# Design review: a minibinder against an Asp23/Gls24 family protein

The target is an Asp23/Gls24 family envelope stress response protein from Chloroflexota.

Target sequence: MDNVQESIGRIEVAPDVLVTIAHYATLRVEGVAKMAPIPADVARLFRRESRQAGILLNLSDENKVKFDIYVIMSPHVNIMETSKRLQTAVAEAVDTMVGISVDAVNVHVEDVVYTQEESIN

Starting binder sequence: SSSSEKGKELTEEEKKLVEEFKKEAAKKLKKLGEKSGEKPELEVELLPDGSIEVTLVFKGKEHVQKGDRDELESLKIFLRRILKFIDILIESP

This is the structural model for those sequences.
Amino acid sequence: MDNVQESIGRIEVAPDVLVTIAHYATLRVEGVAKMAPIPADVARLFRRESRQAGILLNLSDENKVKFDIYVIMSPHVNIMETSKRLQTAVAEAVDTMVGISVDAVNVHVEDVVYTQEESIN
Amino acid sequence: SSSSEKGKELTEEEKKLVEEFKKEAAKKLKKLGEKSGEKPELEVELLPDGSIEVTLVFKGKEHVQKGDRDELESLKIFLRRILKFIDILIESP
Repeated sequence: MDNVQESIGRIEVAPDVLVTIAHYATLRVEGVAKMAPIPADVARLFRRESRQAGILLNLSDENKVKFDIYVIMSPHVNIMETSKRLQTAVAEAVDTMVGISVDAVNVHVEDVVYTQEESIN
Repeated sequence: SSSSEKGKELTEEEKKLVEEFKKEAAKKLKKLGEKSGEKPELEVELLPDGSIEVTLVFKGKEHVQKGDRDELESLKIFLRRILKFIDILIESP
């Protein structure tokens, strides 16, 4: 095991950085088509820097983070498996980029994109 | 500088890392600004506690990251992560 991690030092980041990383990681997951709107009643409960299109961030005092991520999936994907990959991708991106443990990534699949290849001729 | 006040100034090697970082960041921020149409701003500040604070202002948001420099490697990793964060902004849709 590489011991370089023990000399890395401490990083502190604004909530905005965490949300940006999560957004990027989410959209790179195969099977995620786009972000879905956060329900307005839920969004009002969070500070602006702790939310972005489709993402809610809740920080604990122990440098752990919880995300609620609202997405629209591509057609013909296994929603459960795609959601698990999304959870892993977000947690790994945050850990890699800032060294912070993610406590939970809650995935909300709001819709699935329907194909526009239906032709009416 | 005094051995009792490590945080008052950067060592020569730390200065080189920060200057290399600023040059790389400037190139990436120029690319980000051209892609987005909004000019990013970057500031690097040595804080009284000896840590380094980097503030990126882009699209009305302040992305603040603060890292210690207890070891030269700590500073190197911190700055590299900020460059990666800028790449994420460039690659974002």

All structures and binding effects described here come from computation, and none has been measured.

## Design 1: G67L+E71S

The starting binder is modified through G67L+E71S, and its predicted affinity rises. In binder strand 3, Gly67 only grazes target Arg10, while leucine also reaches lightly toward Ile11. Binder loop residue 71 gives up a faint contact with target Ser7, and binder Asp68 loses its contact with target Gly9 and a hydrogen bond to the Arg10 backbone.

These contacts hardly explain the gain, though replacing a flexible glycine may steady the strand. Both changes enter the template, the best design so far, on which the next is built.

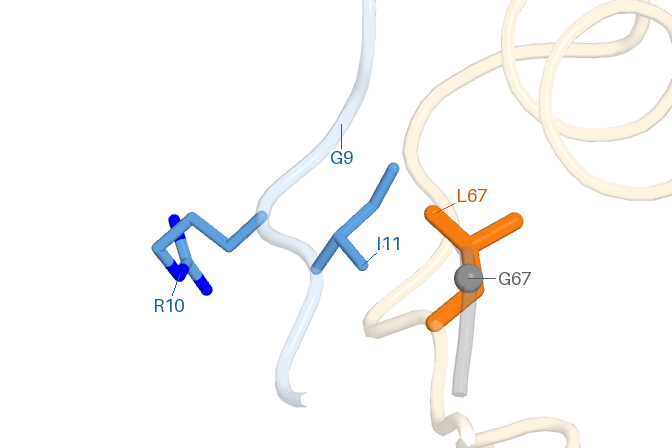
G67L beside target Gly9, Arg10 and Ile11, with the old side chain gray, the new one orange and target residues blue. In every panel, a dashed line is a polar contact in that particular model; the text counts only contacts that most of the models share.

## Design 2: E62F+Q65I

If E62F+Q65I goes ahead, the template is predicted to remain by far the better binder. Both changes lie in binder strand 3, where residue 62 still brushes target Asp16 and residue 65 still rests against target Val13 and Val17. The contacts leave the loss unexplained, and neither change can be singled out. Making both polar positions hydrophobic does not pay, even with valines nearby.

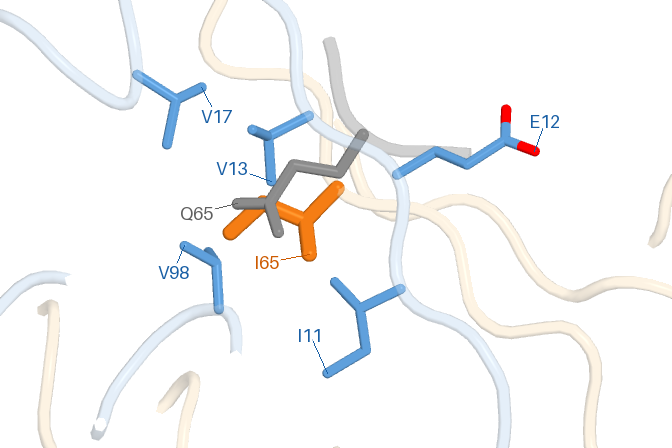
Q65I among target Ile11, Glu12, Val13, Val17 and Val98.

## Design 3: K61R+S71L

Here the binder carries K61R+S71L and outperforms the template in predicted binding. Lys61, in binder strand 3, only skims target Asp16 and Gln52. Arginine lies against Asp16 and forms a salt bridge with it, while binder His63 loses its hydrogen bond to that residue.

Arginine's broad guanidinium group pairs well with a carboxylate. It is the likelier source of the gain, since binder residue 71 has no lasting target contact before or after. Both changes carry forward.

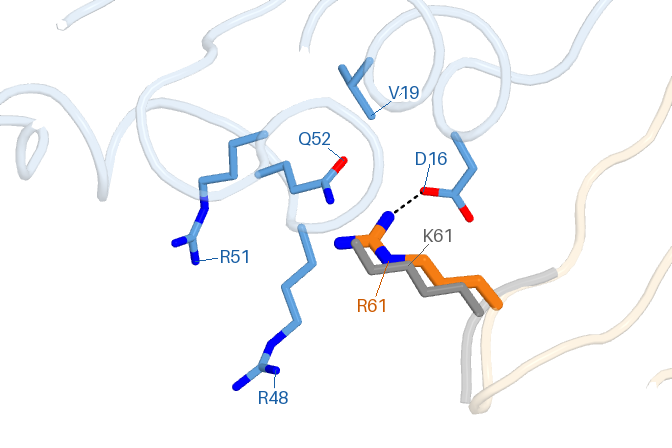
K61R with target Asp16, Val19, Arg48, Arg51 and Gln52.

## Design 4: K66L

With K66L, the binder's computed affinity falls. Lys66, in binder strand 3, pairs backbone to backbone with target Glu12, lies along it and forms a salt bridge with it. Leucine keeps only the backbone hydrogen bond, and binder His63 also loses its packing against target Asp16. The positive charge appears to add something that strand pairing alone cannot supply, and Lys66 stays.

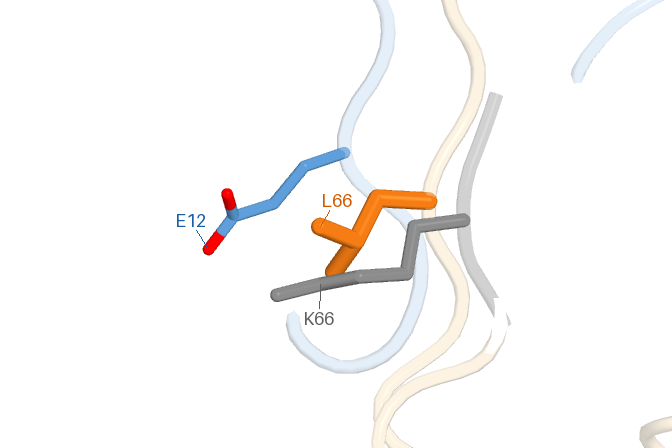
K66L opposite target Glu12.

## Design 5: L67F

If L67F is made, the template is expected to be much the stronger binder. Binder Leu67 sits against target Gly9, whereas phenylalanine settles against Arg10. A rigid aromatic ring may fit poorly where the two backbones run close together, although the shift in contact does not by itself explain so large a loss.

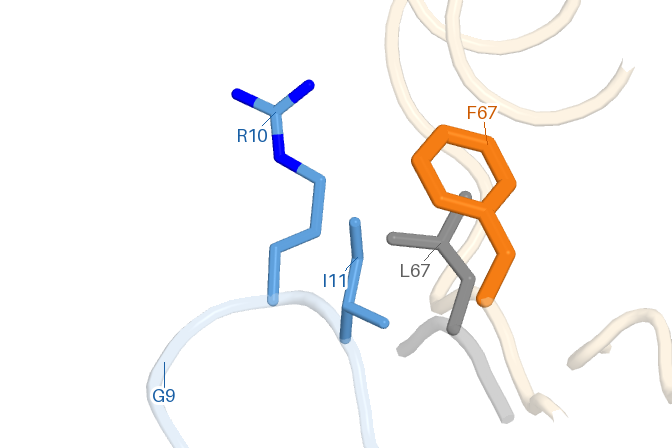
L67F next to target Gly9, Arg10 and Ile11.

## Design 6: S74E+I77L

This design carries S74E+I77L and falls far short of the template in predicted binding. In binder helix 2, Ser74 hydrogen-bonds to the backbone of target Ser7 and Ile8, and both Ser74 and Ile77 nestle against Ile8. The variant cannot be placed reliably on the target, so its contacts are unknown. Glutamate is longer, charged and lacks serine's hydroxyl donor, making it a plausible misfit, but the leucine may contribute too.

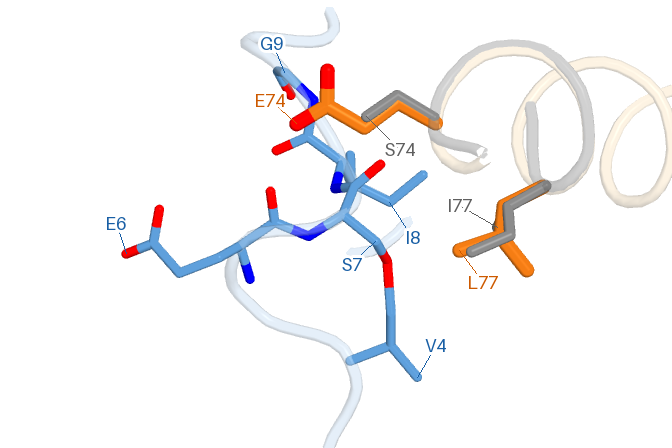
S74E+I77L laid onto the template's pose, near target Val4, Glu6, Ser7, Ile8 and Gly9.

## Design 7: R81H+I88Q

The binder is altered through R81H+I88Q, and its modelled affinity drops sharply. In the template, helix 2 residue Arg81 hydrogen-bonds to the backbone of target Thr96 and lies against Met97 and Val98. Binder Ile88 contacts target Tyr24 and Met97. No dependable bound arrangement emerges for the variant. Histidine may lack arginine's reach, and glutamine would bring a polar amide to a largely hydrophobic patch.

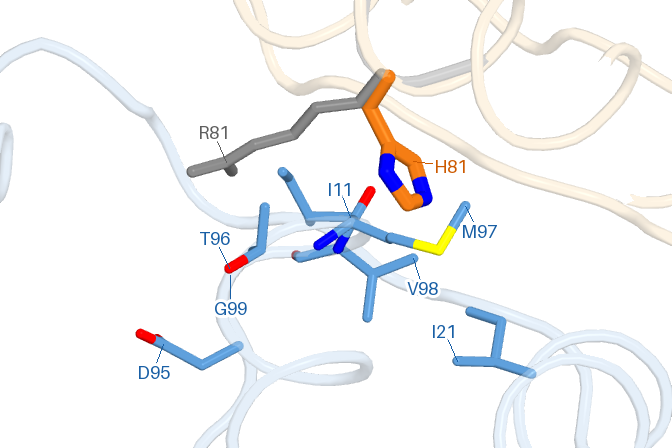
R81H overlaid on the template's pose, with target Ile11, Thr96, Met97 and Val98.

## Design 8: R61I

If R61I goes ahead, the template is predicted to stay the better binder. Isoleucine still touches target Asp16 but cannot make arginine's salt bridge. Binder His63 gains a hydrogen bond to target Thr20, and binder Lys84 gains contact with target Met97, without making up the difference. This single change supports the inference that charge pairing matters at position 61.

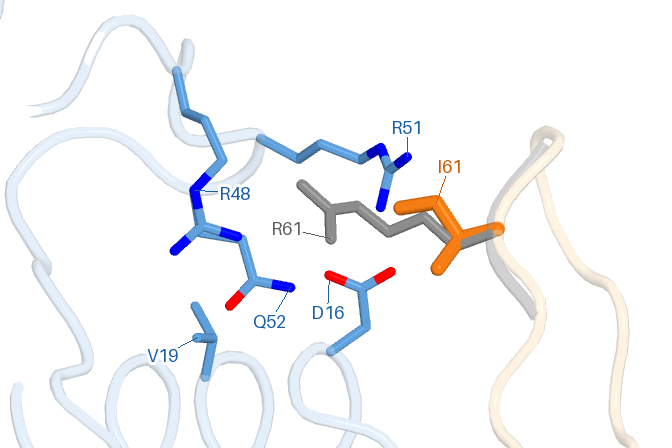
R61I with target Asp16, Val19, Arg48, Arg51 and Gln52.

## Design 9: L89Q

Carrying L89Q, the binder is predicted to underperform the template by a wide margin. Leu89, in binder helix 2, makes only glancing contact with target Thr20, yet the glutamine variant has no trustworthy position on the target. So light a contact does not explain the loss. Leucine may instead support the binder's own hydrophobic packing and help hold the helix in place.

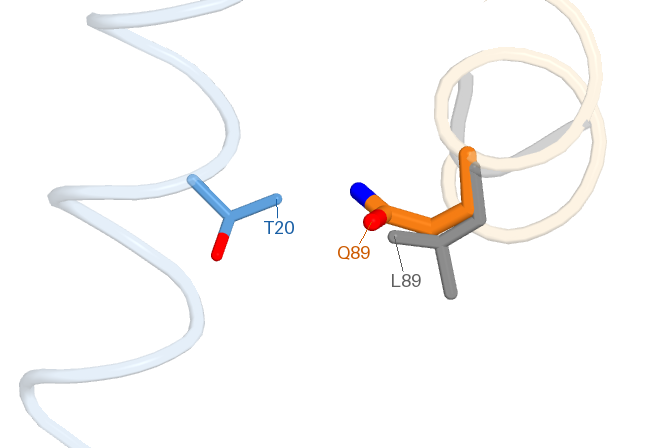
L89Q laid onto the template's pose, beside target Thr20.

## Design 10: D70I+F85V

With D70I+F85V, predicted affinity falls steeply. Binder loop residue Asp70 only grazes target Gly9, but Phe85 in helix 2 covers Val17, Thr20 and Ile21 on a target helix. The variant's binding mode is uncertain. Valine is probably too small to span the surface the ring covers, which makes F85V the likelier cause, though it is not tested alone.

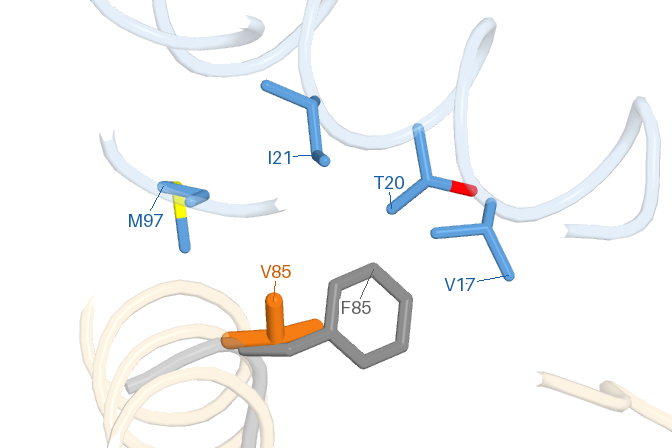
F85V superposed on the template's pose, facing target Val17, Thr20, Ile21 and Met97.

## Design 11: S74T+R81Q

If S74T+R81Q is applied, the template keeps a large lead in computed binding. Both original helix 2 side chains hydrogen-bond to the target backbone, binder Ser74 at Ser7 and Ile8, and binder Arg81 at Thr96. The variant yields no reliable complex. Threonine retains a hydroxyl but adds a methyl group and suits helices poorly, while glutamine is shorter than arginine and neutral. Keeping both positions polar appears insufficient.

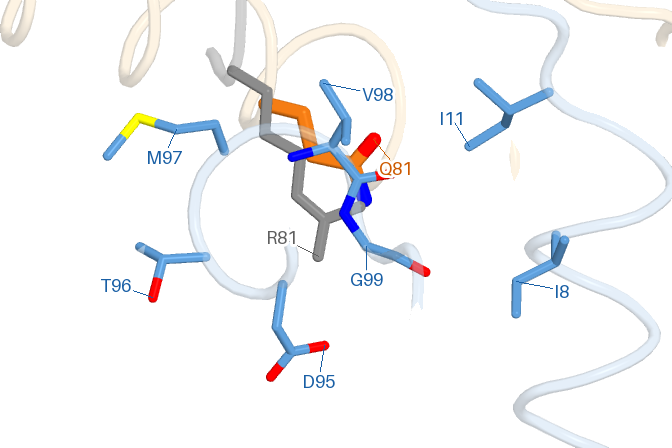
R81Q near target Ile11, Thr96, Met97 and Val98.

## Design 12: L67S+F78E

Here the binder carries L67S+F78E and is modelled to bind far more weakly than the template. Binder Leu67 contacts target Gly9, and binder Phe78, in helix 2, rests on target Ile11. Where the variant sits is unresolved. Both changes strip hydrophobic surface from beside the same target segment, and glutamate could also bury a charge against an isoleucine.

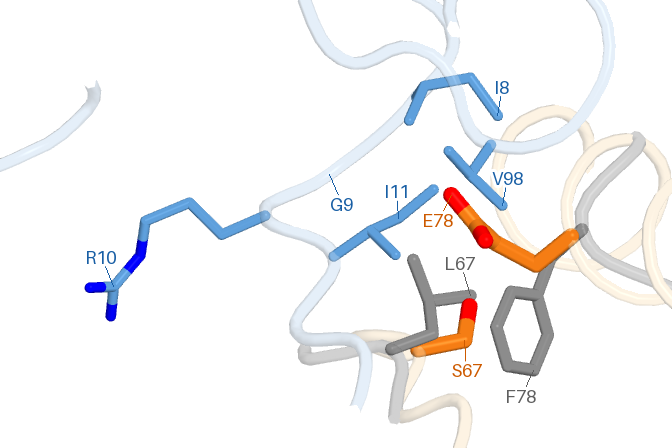
L67S+F78E laid onto the template's pose, with target Ile8, Gly9, Arg10, Ile11 and Val98.

## Design 13: Q65I+L67N

Binder strand 3 is modified through Q65I+L67N, and expected affinity drops greatly. In the template, Gln65 lies against target Val13 and Val17, and Leu67 against target Gly9. The variant's placement is too uncertain to assign contacts. Asparagine is polar and a poor strand former, so it may weaken the pairing with the target. Q65I also features in the large loss of design 2, which makes it suspect without isolating it.

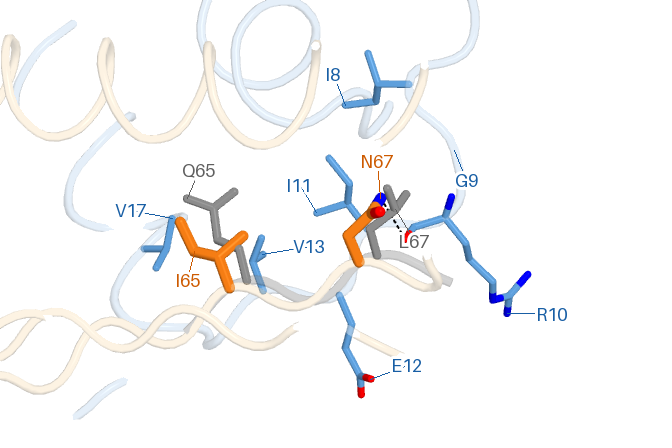
Q65I+L67N along target Ile8 to Val13, with Val17 nearby.

## Design 14: I77S+E91F

If I77S+E91F goes ahead, the template is predicted to bind much better than the result. In binder helix 2, Ile77 contacts target Ile8, while Glu91 both leans on and hydrogen-bonds to target Tyr24. No convincing complex is found for the variant. Serine offers little hydrophobic surface and phenylalanine cannot keep that hydrogen bond, so the helix may loosen at two distant points.

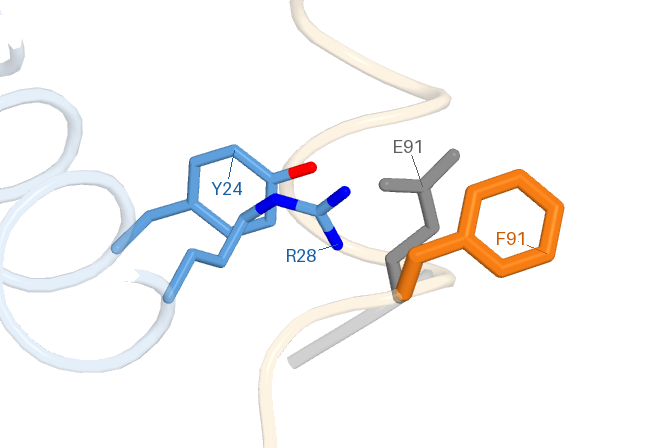
E91F beside target Tyr24 and Arg28.

## Design 15: E62K+R81N

This binder, carrying E62K+R81N, trails far behind the template in computed binding. Binder Glu62 has only marginal contact with target Ala14 and Asp16, whereas binder Arg81 engages target Thr96, Met97 and Val98. The new contacts cannot be established. Asparagine, like histidine and glutamine, may be too short to stand in for arginine, though the charge reversal at position 62 could also matter.

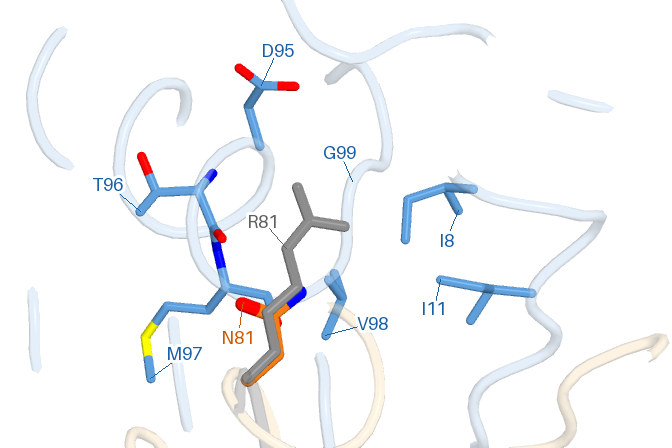
R81N overlaid on the template's pose, with target Ile11, Thr96, Met97 and Val98.

## Design 16: I77N

With I77N, the binder's predicted affinity declines. Binder Ile77 rests against target Ile8, whereas asparagine makes no persistent target contact. Binder Arg81 also loses contact with target Val98, while binder Asp68 gains one with target Arg10. Losing the hydrophobic contact between the isoleucines is the simplest explanation. The penalty is smaller than for the paired changes involving position 77.

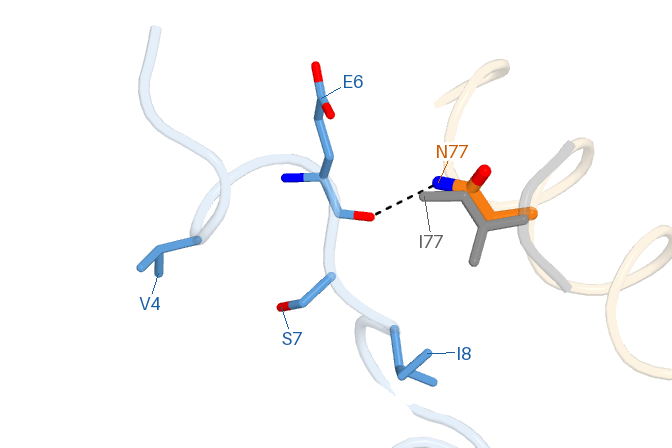
I77N near target Val4, Glu6, Ser7 and Ile8.

## Design 17: E91D+S92V

If E91D+S92V is made, the template is expected to remain the stronger binder. Shortening binder Glu91 to aspartate removes its hydrogen bond to target Tyr24 and leaves only faint contact with Tyr24 and Arg28. In the binder's terminal loop, Val92 presses against Tyr24, which serine merely brushes. That added packing apparently does not compensate for the shorter reach at position 91.

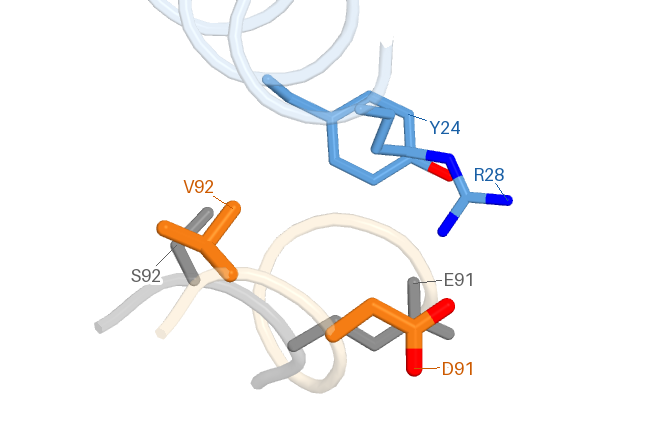
E91D+S92V facing target Tyr24 and Arg28.

## Design 18: I88F

Here the binder carries I88F and far outperforms the template in predicted binding. Ile88, in binder helix 2, contacts target Tyr24 and Met97. Phenylalanine keeps both and extends to Ile21, Ala25 and Arg28, suggesting that the ring fills a largely hydrophobic recess that isoleucine only partly occupies.

Elsewhere, binder Leu89 now meets target Tyr24, binder His63 hydrogen-bonds to target Thr20, and binder Arg61 shifts its packing from target Asp16 to Gln52 while keeping the salt bridge. The gain comes despite lost hydrogen bonds from binder Arg81 to target Thr96 and from binder Glu91 to target Tyr24. I88F is kept.

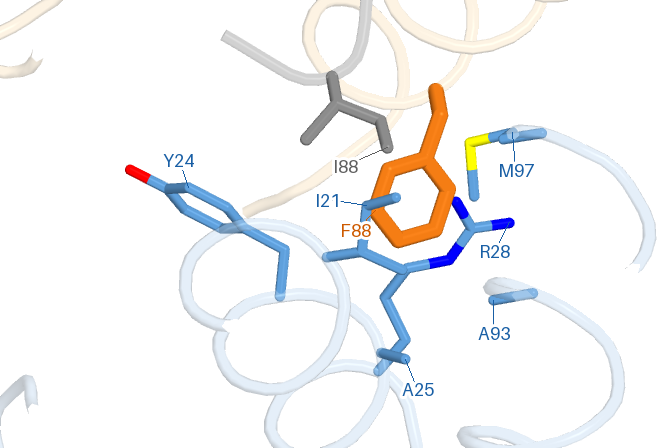
I88F among target Ile21, Tyr24, Ala25, Arg28, Ala93 and Met97.

## The final design: K61R+G67L+E71L+I88F

Design 18 is the best overall and is predicted to bind far better than the start. It carries K61R+G67L+E71L+I88F, with position 71 reaching leucine by way of serine.

Final binder sequence: SSSSEKGKELTEEEKKLVEEFKKEAAKKLKKLGEKSGEKPELEVELLPDGSIEVTLVFKGREHVQKLDRDLLESLKIFLRRILKFIDFLIESP

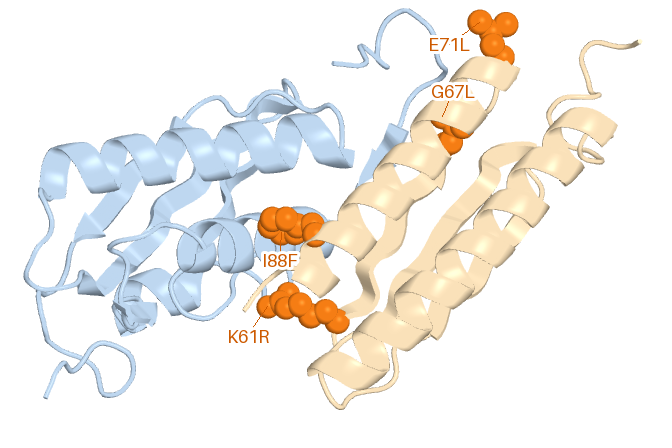
The final complex, with the target pale blue, the binder pale orange and side chains that differ from the start as orange spheres.

## What this target wants from a binder

The predictions favor a binder strand that pairs with the target backbone, with binder Val64, Lys66 and Asp68 opposite target Ala14, Glu12 and Arg10. Along it they prefer positive side chains facing acids: Arg61 for target Asp16 and Lys66 for target Glu12. A hydrophobic replacement at either position lowers predicted affinity. Leucine is preferred to phenylalanine at 67, and Gln65 is best retained, although it is only replaced alongside other changes.

On binder helix 2, the predictions favor a hydrophobic face rich in aromatic rings: Phe78 on target Ile11, Phe85 over target Val17, Thr20 and Ile21, and Phe88 between that target helix and Met97. Single changes give the clearest support to phenylalanine at 88 and argue against polar amides at 77 and 89. Paired changes suggest, less firmly, keeping a small serine at 74, a long arginine at 81 and the rings at 78 and 85.

The predictions chiefly warn against shrinking this hydrophobic face, making it polar, or treating a residue as expendable because it has little contact with the target.